# Minibinder variants against a DUF4159 domain-containing protein

The target was a DUF4159 domain-containing protein from Chloroflexota.

Target sequence (possibly a single domain): MQTPQEFFRLVLLTVVGQAFAAAGYMLEERPVQWAAGQVRFVRALADGLYGFIEFQALVYSDTEWSSRQPARFRVTLIRSDSPNASAPSQHAQYARRTLSALVVQDFGVAILPSADHWWTYRDTDTLGRALAEAGHLAVGYGMPWLAGELTPPSG

Starting binder sequence: SKLRERTIEVIEKAARKFQKILGKSKKVIDERVEEIKEAYKKGKLQELAKKYPFTIAQVILLLSVVSLGYQLAGKKGAEKALDDFEEALKH

Folding the sequences together gives this model.
Amino acid sequence: MQTPQEFFRLVLLTVVGQAFAAAGYMLEERPVQWAAGQVRFVRALADGLYGFIEFQALVYSDTEWSSRQPARFRVTLIRSDSPNASAPSQHAQYARRTLSALVVQDFGVAILPSADHWWTYRDTDTLGRALAEAGHLAVGYGMPWLAGELTPPSG
Amino acid sequence: SKLRERTIEVIEKAARKFQKILGKSKKVIDERVEEIKEAYKKGKLQELAKKYPFTIAQVILLLSVVSLGYQLAGKKGAEKALDDFEEALKH
Repeated sequence: MQTPQEFFRLVLLTVVGQAFAAAGYMLEERPVQWAAGQVRFVRALADGLYGFIEFQALVYSDTEWSSRQPARFRVTLIRSDSPNASAPSQHAQYARRTLSALVVQDFGVAILPSADHWWTYRDTDTLGRALAEAGHLAVGYGMPWLAGELTPPSG
Repeated sequence: SKLRERTIEVIEKAARKFQKILGKSKKVIDERVEEIKEAYKKGKLQELAKKYPFTIAQVILLLSVVSLGYQLAGKKGAEKALDDFEEALKH
């Protein structure tokens, strides 16, 4: 029997895995984090920095509201001088931002409902479409921003 | 063939949009879009990934979601995936 977290990871890899690899973002092998619904990709950047793209699924189990609370995921972008991005760094180029906030708030792109947006899903089809959108934004805004090749308008 | 032509059309739109976001001139965009379309037709997109990593990643993402659509609902699923991706590109 496949766990909800394993299901999330497998569909995620099907949708974004090859695209992320082409951009130099490789899946980190973190089995404990996979069991908690976290899947993270890493790329070496310039100047001893690393870029991380972290997907976190939130799947409600057998509670009173489990059938009423859709599964959801969020995407977080991290640039750090540490191969472990769990803690803030004192590096001048350290950055941590959700993809939704980057796109909506920083770049002012109204493709998502809010800067706090989580993608919801129910099955392979809805998860695949949600990951297509999140992946499109991660590749289009997230990766160039992490690399320092794209900067939000001043302000 | 109709699906293939539609796929090429959406590849062009994706590549063009992303190059424009990166601030490239119309001349550079036109040249790169043709290069990417030819690489797709020849099955050589991965060879361009080192040259245009983020733009090629966008195209590969498109192809992955189209493939998933096909697995779920055949040609109709692939066509819907293309339409949805193209709609997302308008933003």

All structures and outcomes described here were predicted by computation rather than measured.

## Helix 4 around positions 54 to 58

The first candidate, with I21Q in binder helix 1 and A57W in helix 4, was predicted to bind far worse than the starting design, which served as the running best. Binder I21 had rested against target L150, and A57 against target A19 and V139. The candidate could not be placed reliably on the target, so its contacts were unknown. Tryptophan may have been too large for the alanine's space, although neither replacement was tested alone.

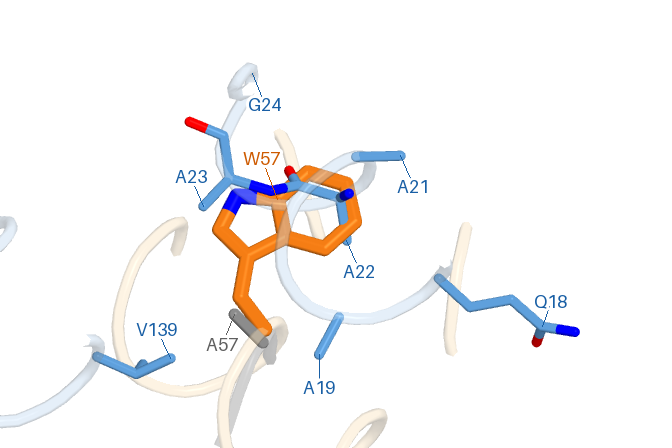
A57W laid onto the earlier design's pose, with the old side chain in gray, the new one in orange and target residues, including A19, A22, A23 and V139, in blue. In every panel, a dashed line is a polar contact in that particular model; the discussion ignores those that don't recur across predictions.

For the binder carrying Q58I, the modelled association was disfavored relative to the running best. Binder Q58 had hydrogen-bonded to the backbone and side chain of target H136 while lying against H136 and V139. Isoleucine preserved the packing, but its side chain cannot form hydrogen bonds, which probably explained the loss.

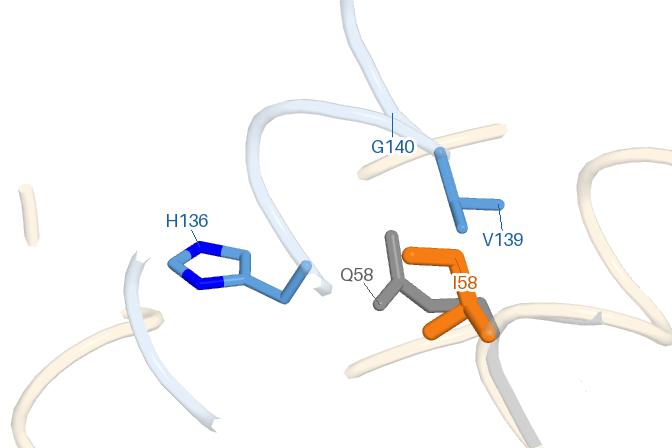
Q58I beside target H136, V139 and G140.

Given F54L and Q58N, the candidate was expected to fall short of the running best in binding. Binder F54 had spread across target A23, R43, M143, P144 and A147, whereas leucine reached V139, M143 and P144. The shorter asparagine still bonded to the side chain of target H136 but lost the backbone bond and the packing. Reduced reach at either position could have been responsible.

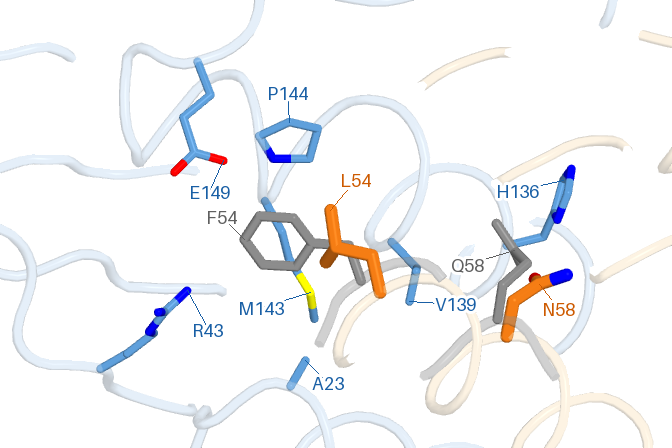
F54L and Q58N with target H136, V139, M143 and P144.

The F54K candidate was predicted to bind about as well as the running best and was not carried forward. Lysine gave up the ring's packing and formed a salt bridge with target E149, while binder I21 lost touch with target L150. The charge pair may have offset the missing nonpolar contact.

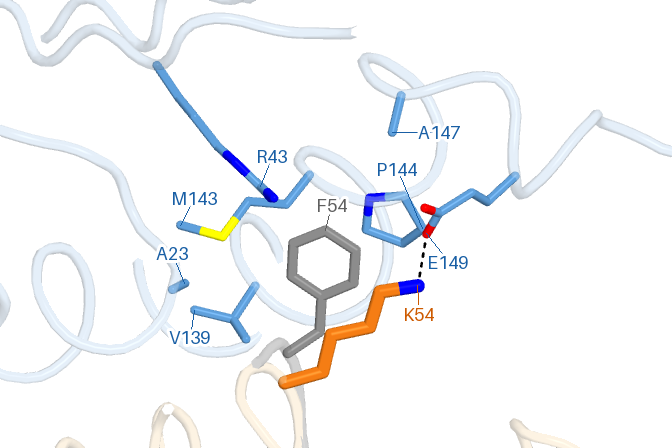
F54K near target R43, M143, P144 and E149.

## Helix 4 around positions 60 and 61

With I60M and L72Y, both in helix 4, the computed association was strongly disfavored relative to the running best. Binder I60 had lain on target Q18 and A19, and methionine shifted to A19 and A22. Binder L72 had touched target T124 and D125, but tyrosine kept only T124. These modest changes did not readily explain so large a drop.

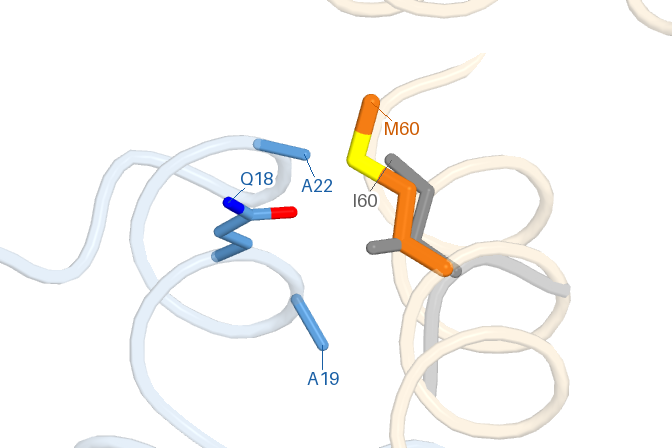
I60M beside target Q18, A19 and A22.

Given Q58Y and L61W, the candidate was expected to fall far short of the running best. Binder L61 had sat among target V15, V16, G135 and H136, and tryptophan exchanged the valines for A19 and A132. Tyrosine kept a hydrogen bond to the side chain of target H136 but not to its backbone. Binder A57 came away from target A19 and V139, and binder S64 from target V15, suggesting that the added bulk unseated helix 4.

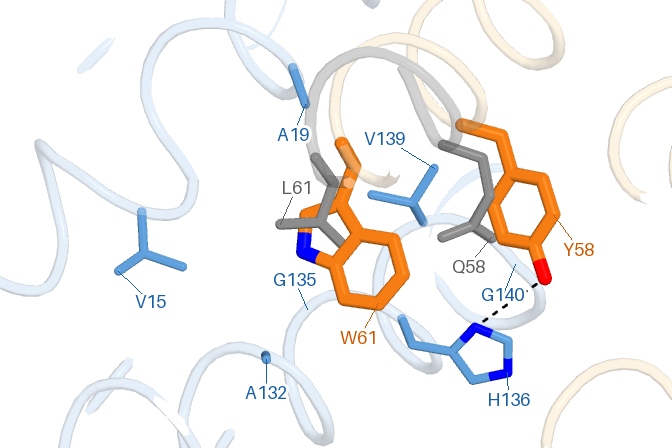
L61W and Q58Y among target A19, A132, G135, H136 and V139.

The candidate with I60Y and L61W was predicted to bind far worse than the running best. Tyrosine added target A22 to the isoleucine's contacts, and tryptophan now reached target F20 and L131, hydrogen-bonding to the L131 backbone. Meanwhile, binder A57 lost target V139, and binder Q58 lost its bond to the target H136 backbone. The new contacts apparently did not make up for a disturbed fit. Both candidates containing L61W fared badly, though neither isolated it.

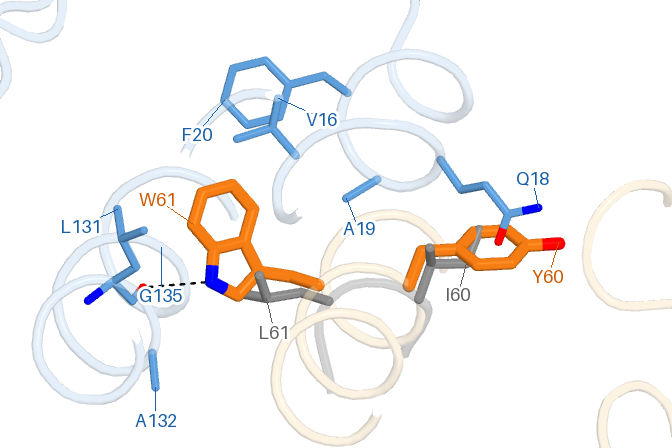
L61W and I60Y with target V16, Q18, A19, F20 and L131.

For the binder carrying K2S and I60P, the predicted association was less favorable than for the running best. Position 2, in helix 1, made no lasting target contact before or after. Proline still touched target Q18 and A19, but binder A49 in helix 3 left target A22, and binder Q58 lost its packing and side-chain bond with target H136. Proline lacks the backbone hydrogen that a regular helix needs, so it may have distorted helix 4.

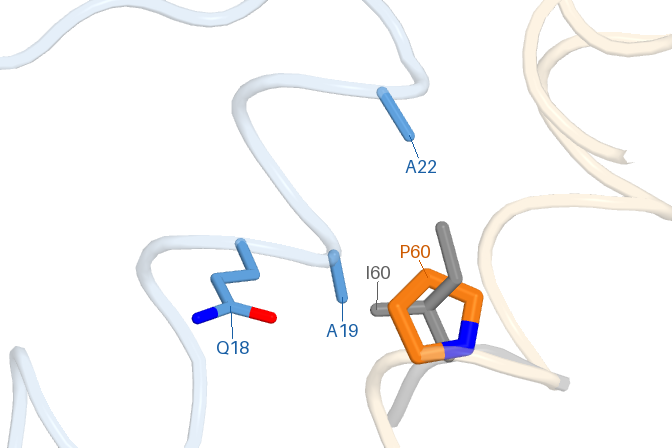
I60P beside target Q18, A19 and A22.

## Helix 4 opposite target A19, V139 and P144

Given F54Y and Q58Y, the candidate was expected to roughly equal the running best, and it was not kept. Binder Y54 retained target M143 and P144, gave up A23, R43 and A147, and hydrogen-bonded to E149. Binder Y58 preserved the glutamine's packing and its bond to the target H136 side chain, though not the backbone bond. Tyrosine's combination of a ring and a hydroxyl seemed acceptable at these sites, at least as a pair.

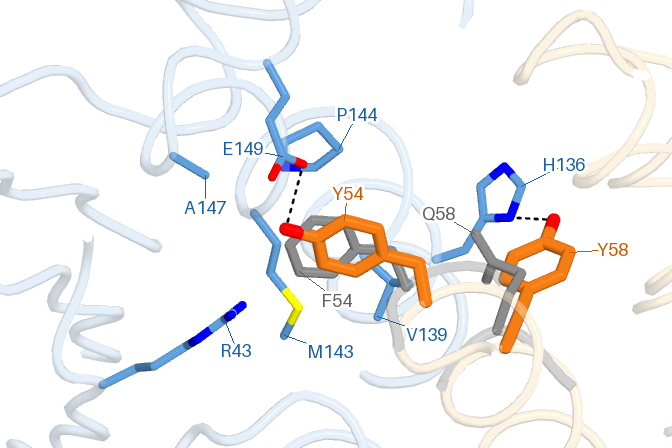
F54Y and Q58Y with target H136, V139, M143, P144 and E149.

The A57S candidate was predicted to bind far worse than the running best. Serine kept the alanine's contacts with target A19 and V139 and added a hydrogen bond to the A19 backbone, while binder F54 lost target A147. The contacts alone did not account for the drop. One possibility was that removing a hydroxyl from water and placing it between nonpolar residues cost more than the bond returned.

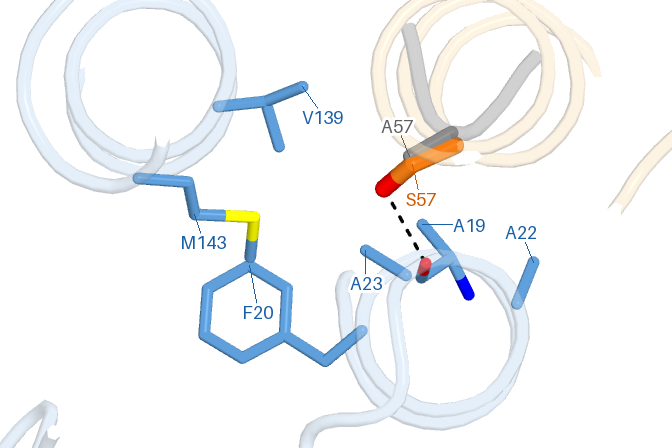
A57S among target A19, A22, A23 and V139.

With F54R and A57I, the modelled association was disfavored relative to the running best, which was still the starting design. Of the phenylalanine's partners, arginine kept only target P144, and it formed no salt bridge as lysine had. Isoleucine added target A22 and A23 to the alanine's contacts, while binder A49 lost A22. Sparse packing at 54, crowding at 57 or both may have contributed.

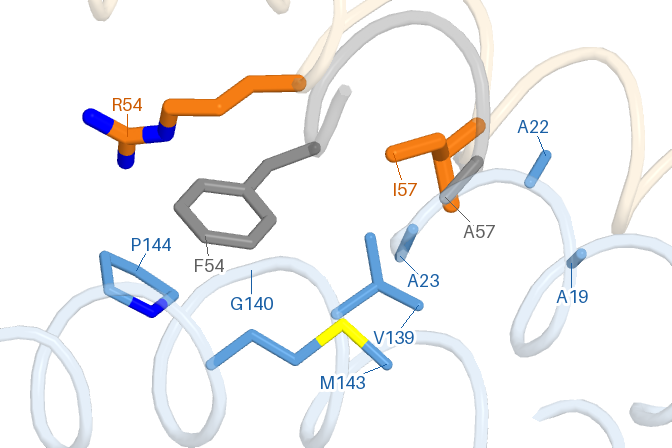
F54R and A57I with target A19, A22, A23, V139 and P144.

## Helix 5

Given A88L, the candidate was expected to surpass the running best in binding by a wide margin. Binder A88 had only grazed target I111 and H136. Leucine settled against target A132, E133 and H136, and its backbone hydrogen-bonded to H136. The longer nonpolar side chain probably filled space that alanine had left open, outweighing the loss of contact between binder F54 and target A23, R43 and A147. This candidate became the running best, and A88L was carried forward.

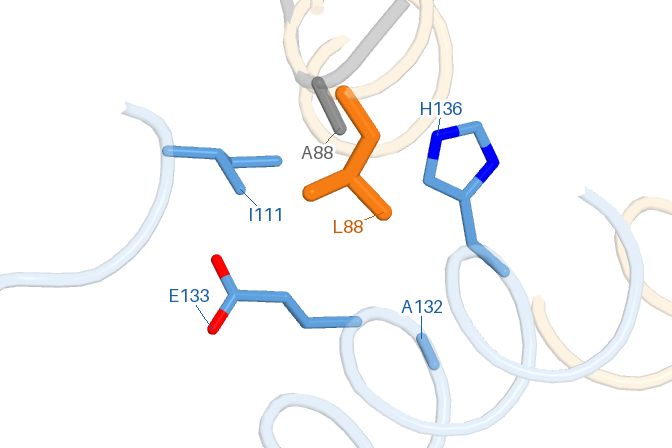
A88L with target I111, A132, E133 and H136.

## Helix 1 and the surrounding contacts

The candidate with K17G and F18Y, both in helix 1, was predicted to bind about the same as the running best. Glycine removed the lysine's faint contact with target H136. Binder F18 had touched target H136 and G140, and tyrosine kept only G140, while binder F54 regained target A23 and R43. These small shifts may have balanced out, and neither replacement was kept.

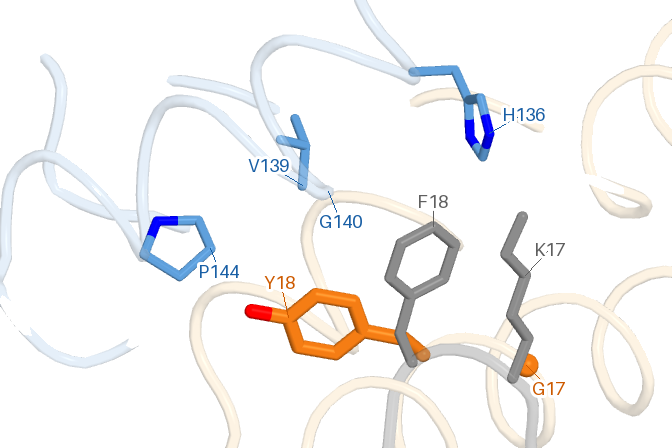
F18Y and K17G near target H136, V139, G140 and P144.

For the binder carrying F18Q and F54W, the computed association was favored over the running best. Binder Q18 lost the phenylalanine's contact with target H136 but stayed against G140 and hydrogen-bonded to its backbone. At binder position 54, where phenylalanine had been touching only target M143 and P144, tryptophan also covered A23, R43, A147 and E149 and hydrogen-bonded to E149. Its broad ring and NH group plausibly suited a largely nonpolar patch with an acidic edge, although the gain could not be assigned to either replacement alone. Both joined A88L in the new running best.

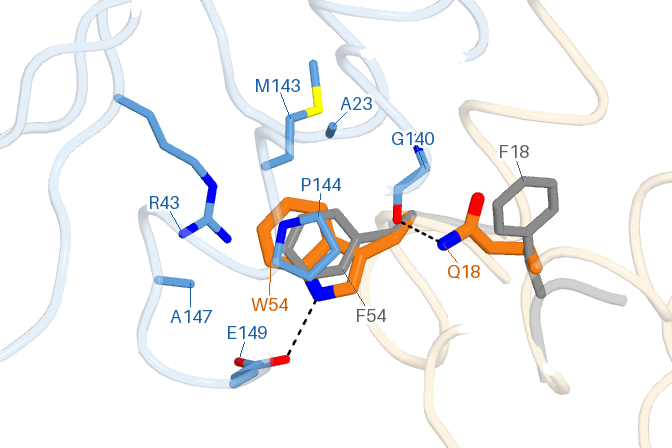
F54W and F18Q with target A23, R43, G140, M143, P144 and E149.

Given Q18N in the binder, the candidate was expected to roughly match the running best. The shorter amide only brushed target G140 and lost the bond to its backbone. Binder L88 also lost target A132 and its hydrogen bond to target H136. The level outcome suggested that these hydrogen bonds were not essential. The running best retained glutamine.

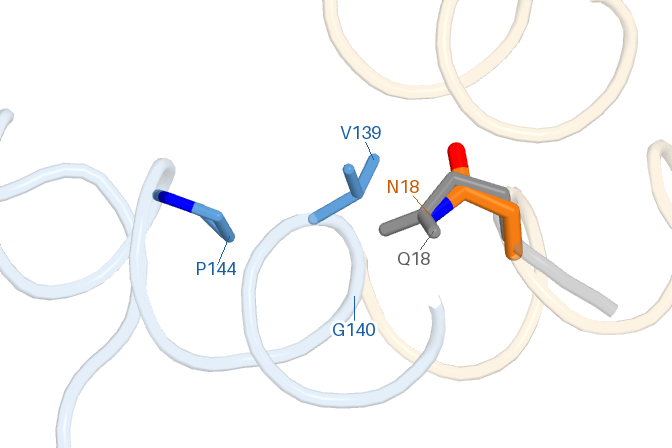
Binder Q18N beside target V139, G140 and P144.

The candidate with I21K and H91R was predicted to bind about as well as the running best. Binder I21 had rested on target G140 and Y141, and lysine lay along Y141 and L150. At the binder's C-terminus, arginine kept the histidine's contact with target I111 but traded a backbone hydrogen bond to target Y141 for a salt bridge with target E133. Binder Q18, Q58 and L88 each lost some contact, perhaps cancelling any benefit, and the candidate was set aside.

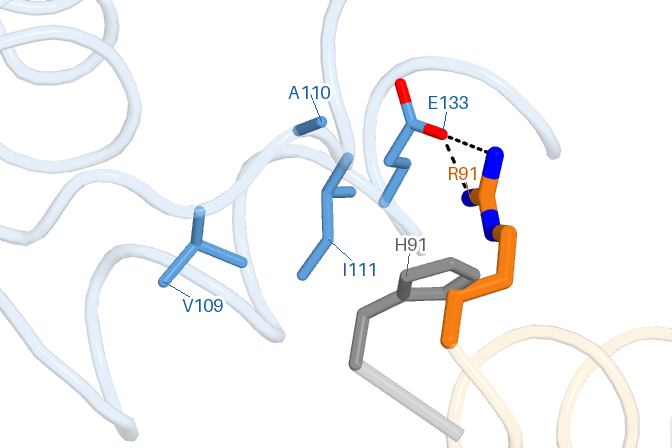
H91R with target V109, A110, I111 and E133.

With W54L and F85K, the predicted association was on par with the running best, and neither replacement was carried forward. Leucine covered only target V139, M143 and P144, losing the tryptophan's wider footprint and its bond to E149. In helix 5, binder F85 had been in marginal contact with target A132 and H136, whereas lysine hydrogen-bonded to H136. Binder D84 also gained a salt bridge with target R129. These polar gains may have compensated for the smaller side chain at 54.

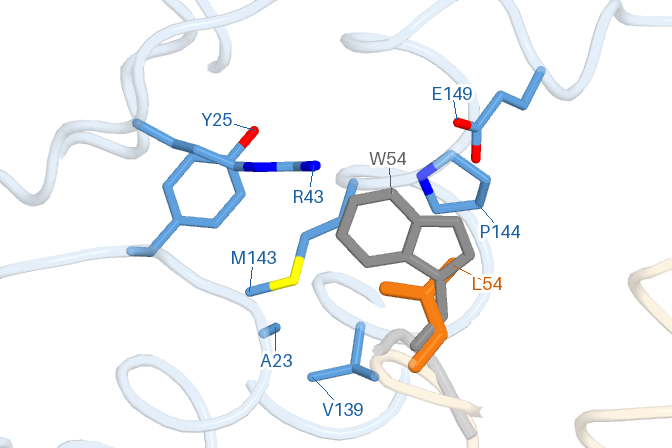
W54L among target A23, R43, V139, M143, P144 and E149.

## The interface as a whole

The best design overall carried F18Q, F54W and A88L. It was predicted to bind far better than the starting design, and its interface was modelled with confidence.

Final binder sequence: SKLRERTIEVIEKAARKQQKILGKSKKVIDERVEEIKEAYKKGKLQELAKKYPWTIAQVILLLSVVSLGYQLAGKKGAEKALDDFEELLKH

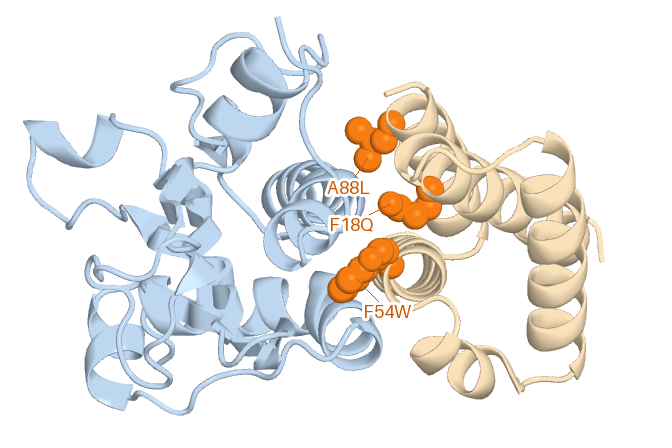
The whole final complex, with the target in pale blue, the binder in pale orange and the side chains that differ from the start as orange spheres.

The predictions favored a closely seated helix 4, with a small nonpolar alanine at binder position 57 facing target V139, isoleucine at 60 on target Q18 and A19, and leucine at 61 among target V15, V16, G135 and H136. Binder position 58 appeared to need a side chain that could both pack against target H136 and hydrogen-bond to it, as glutamine did. The clearest gain from a single replacement came from leucine at binder position 88, against target A132, E133 and H136.

Binder position 54 was more permissive. Tryptophan did best, paired with glutamine at binder position 18, but lysine and tyrosine, which also engaged target E149, appeared in candidates that held level. Binder positions 17, 18, 21 and 91 also tolerated some replacements.

The predictions argued against serine at binder position 57 and isoleucine at 58. With less certainty, because the replacements came in pairs, they also disfavored larger side chains at 57, tryptophan at 61, and methionine, tyrosine or proline at 60. Along this stretch of helix 4, they favored preserving the close fit over adding bulk or extra contacts.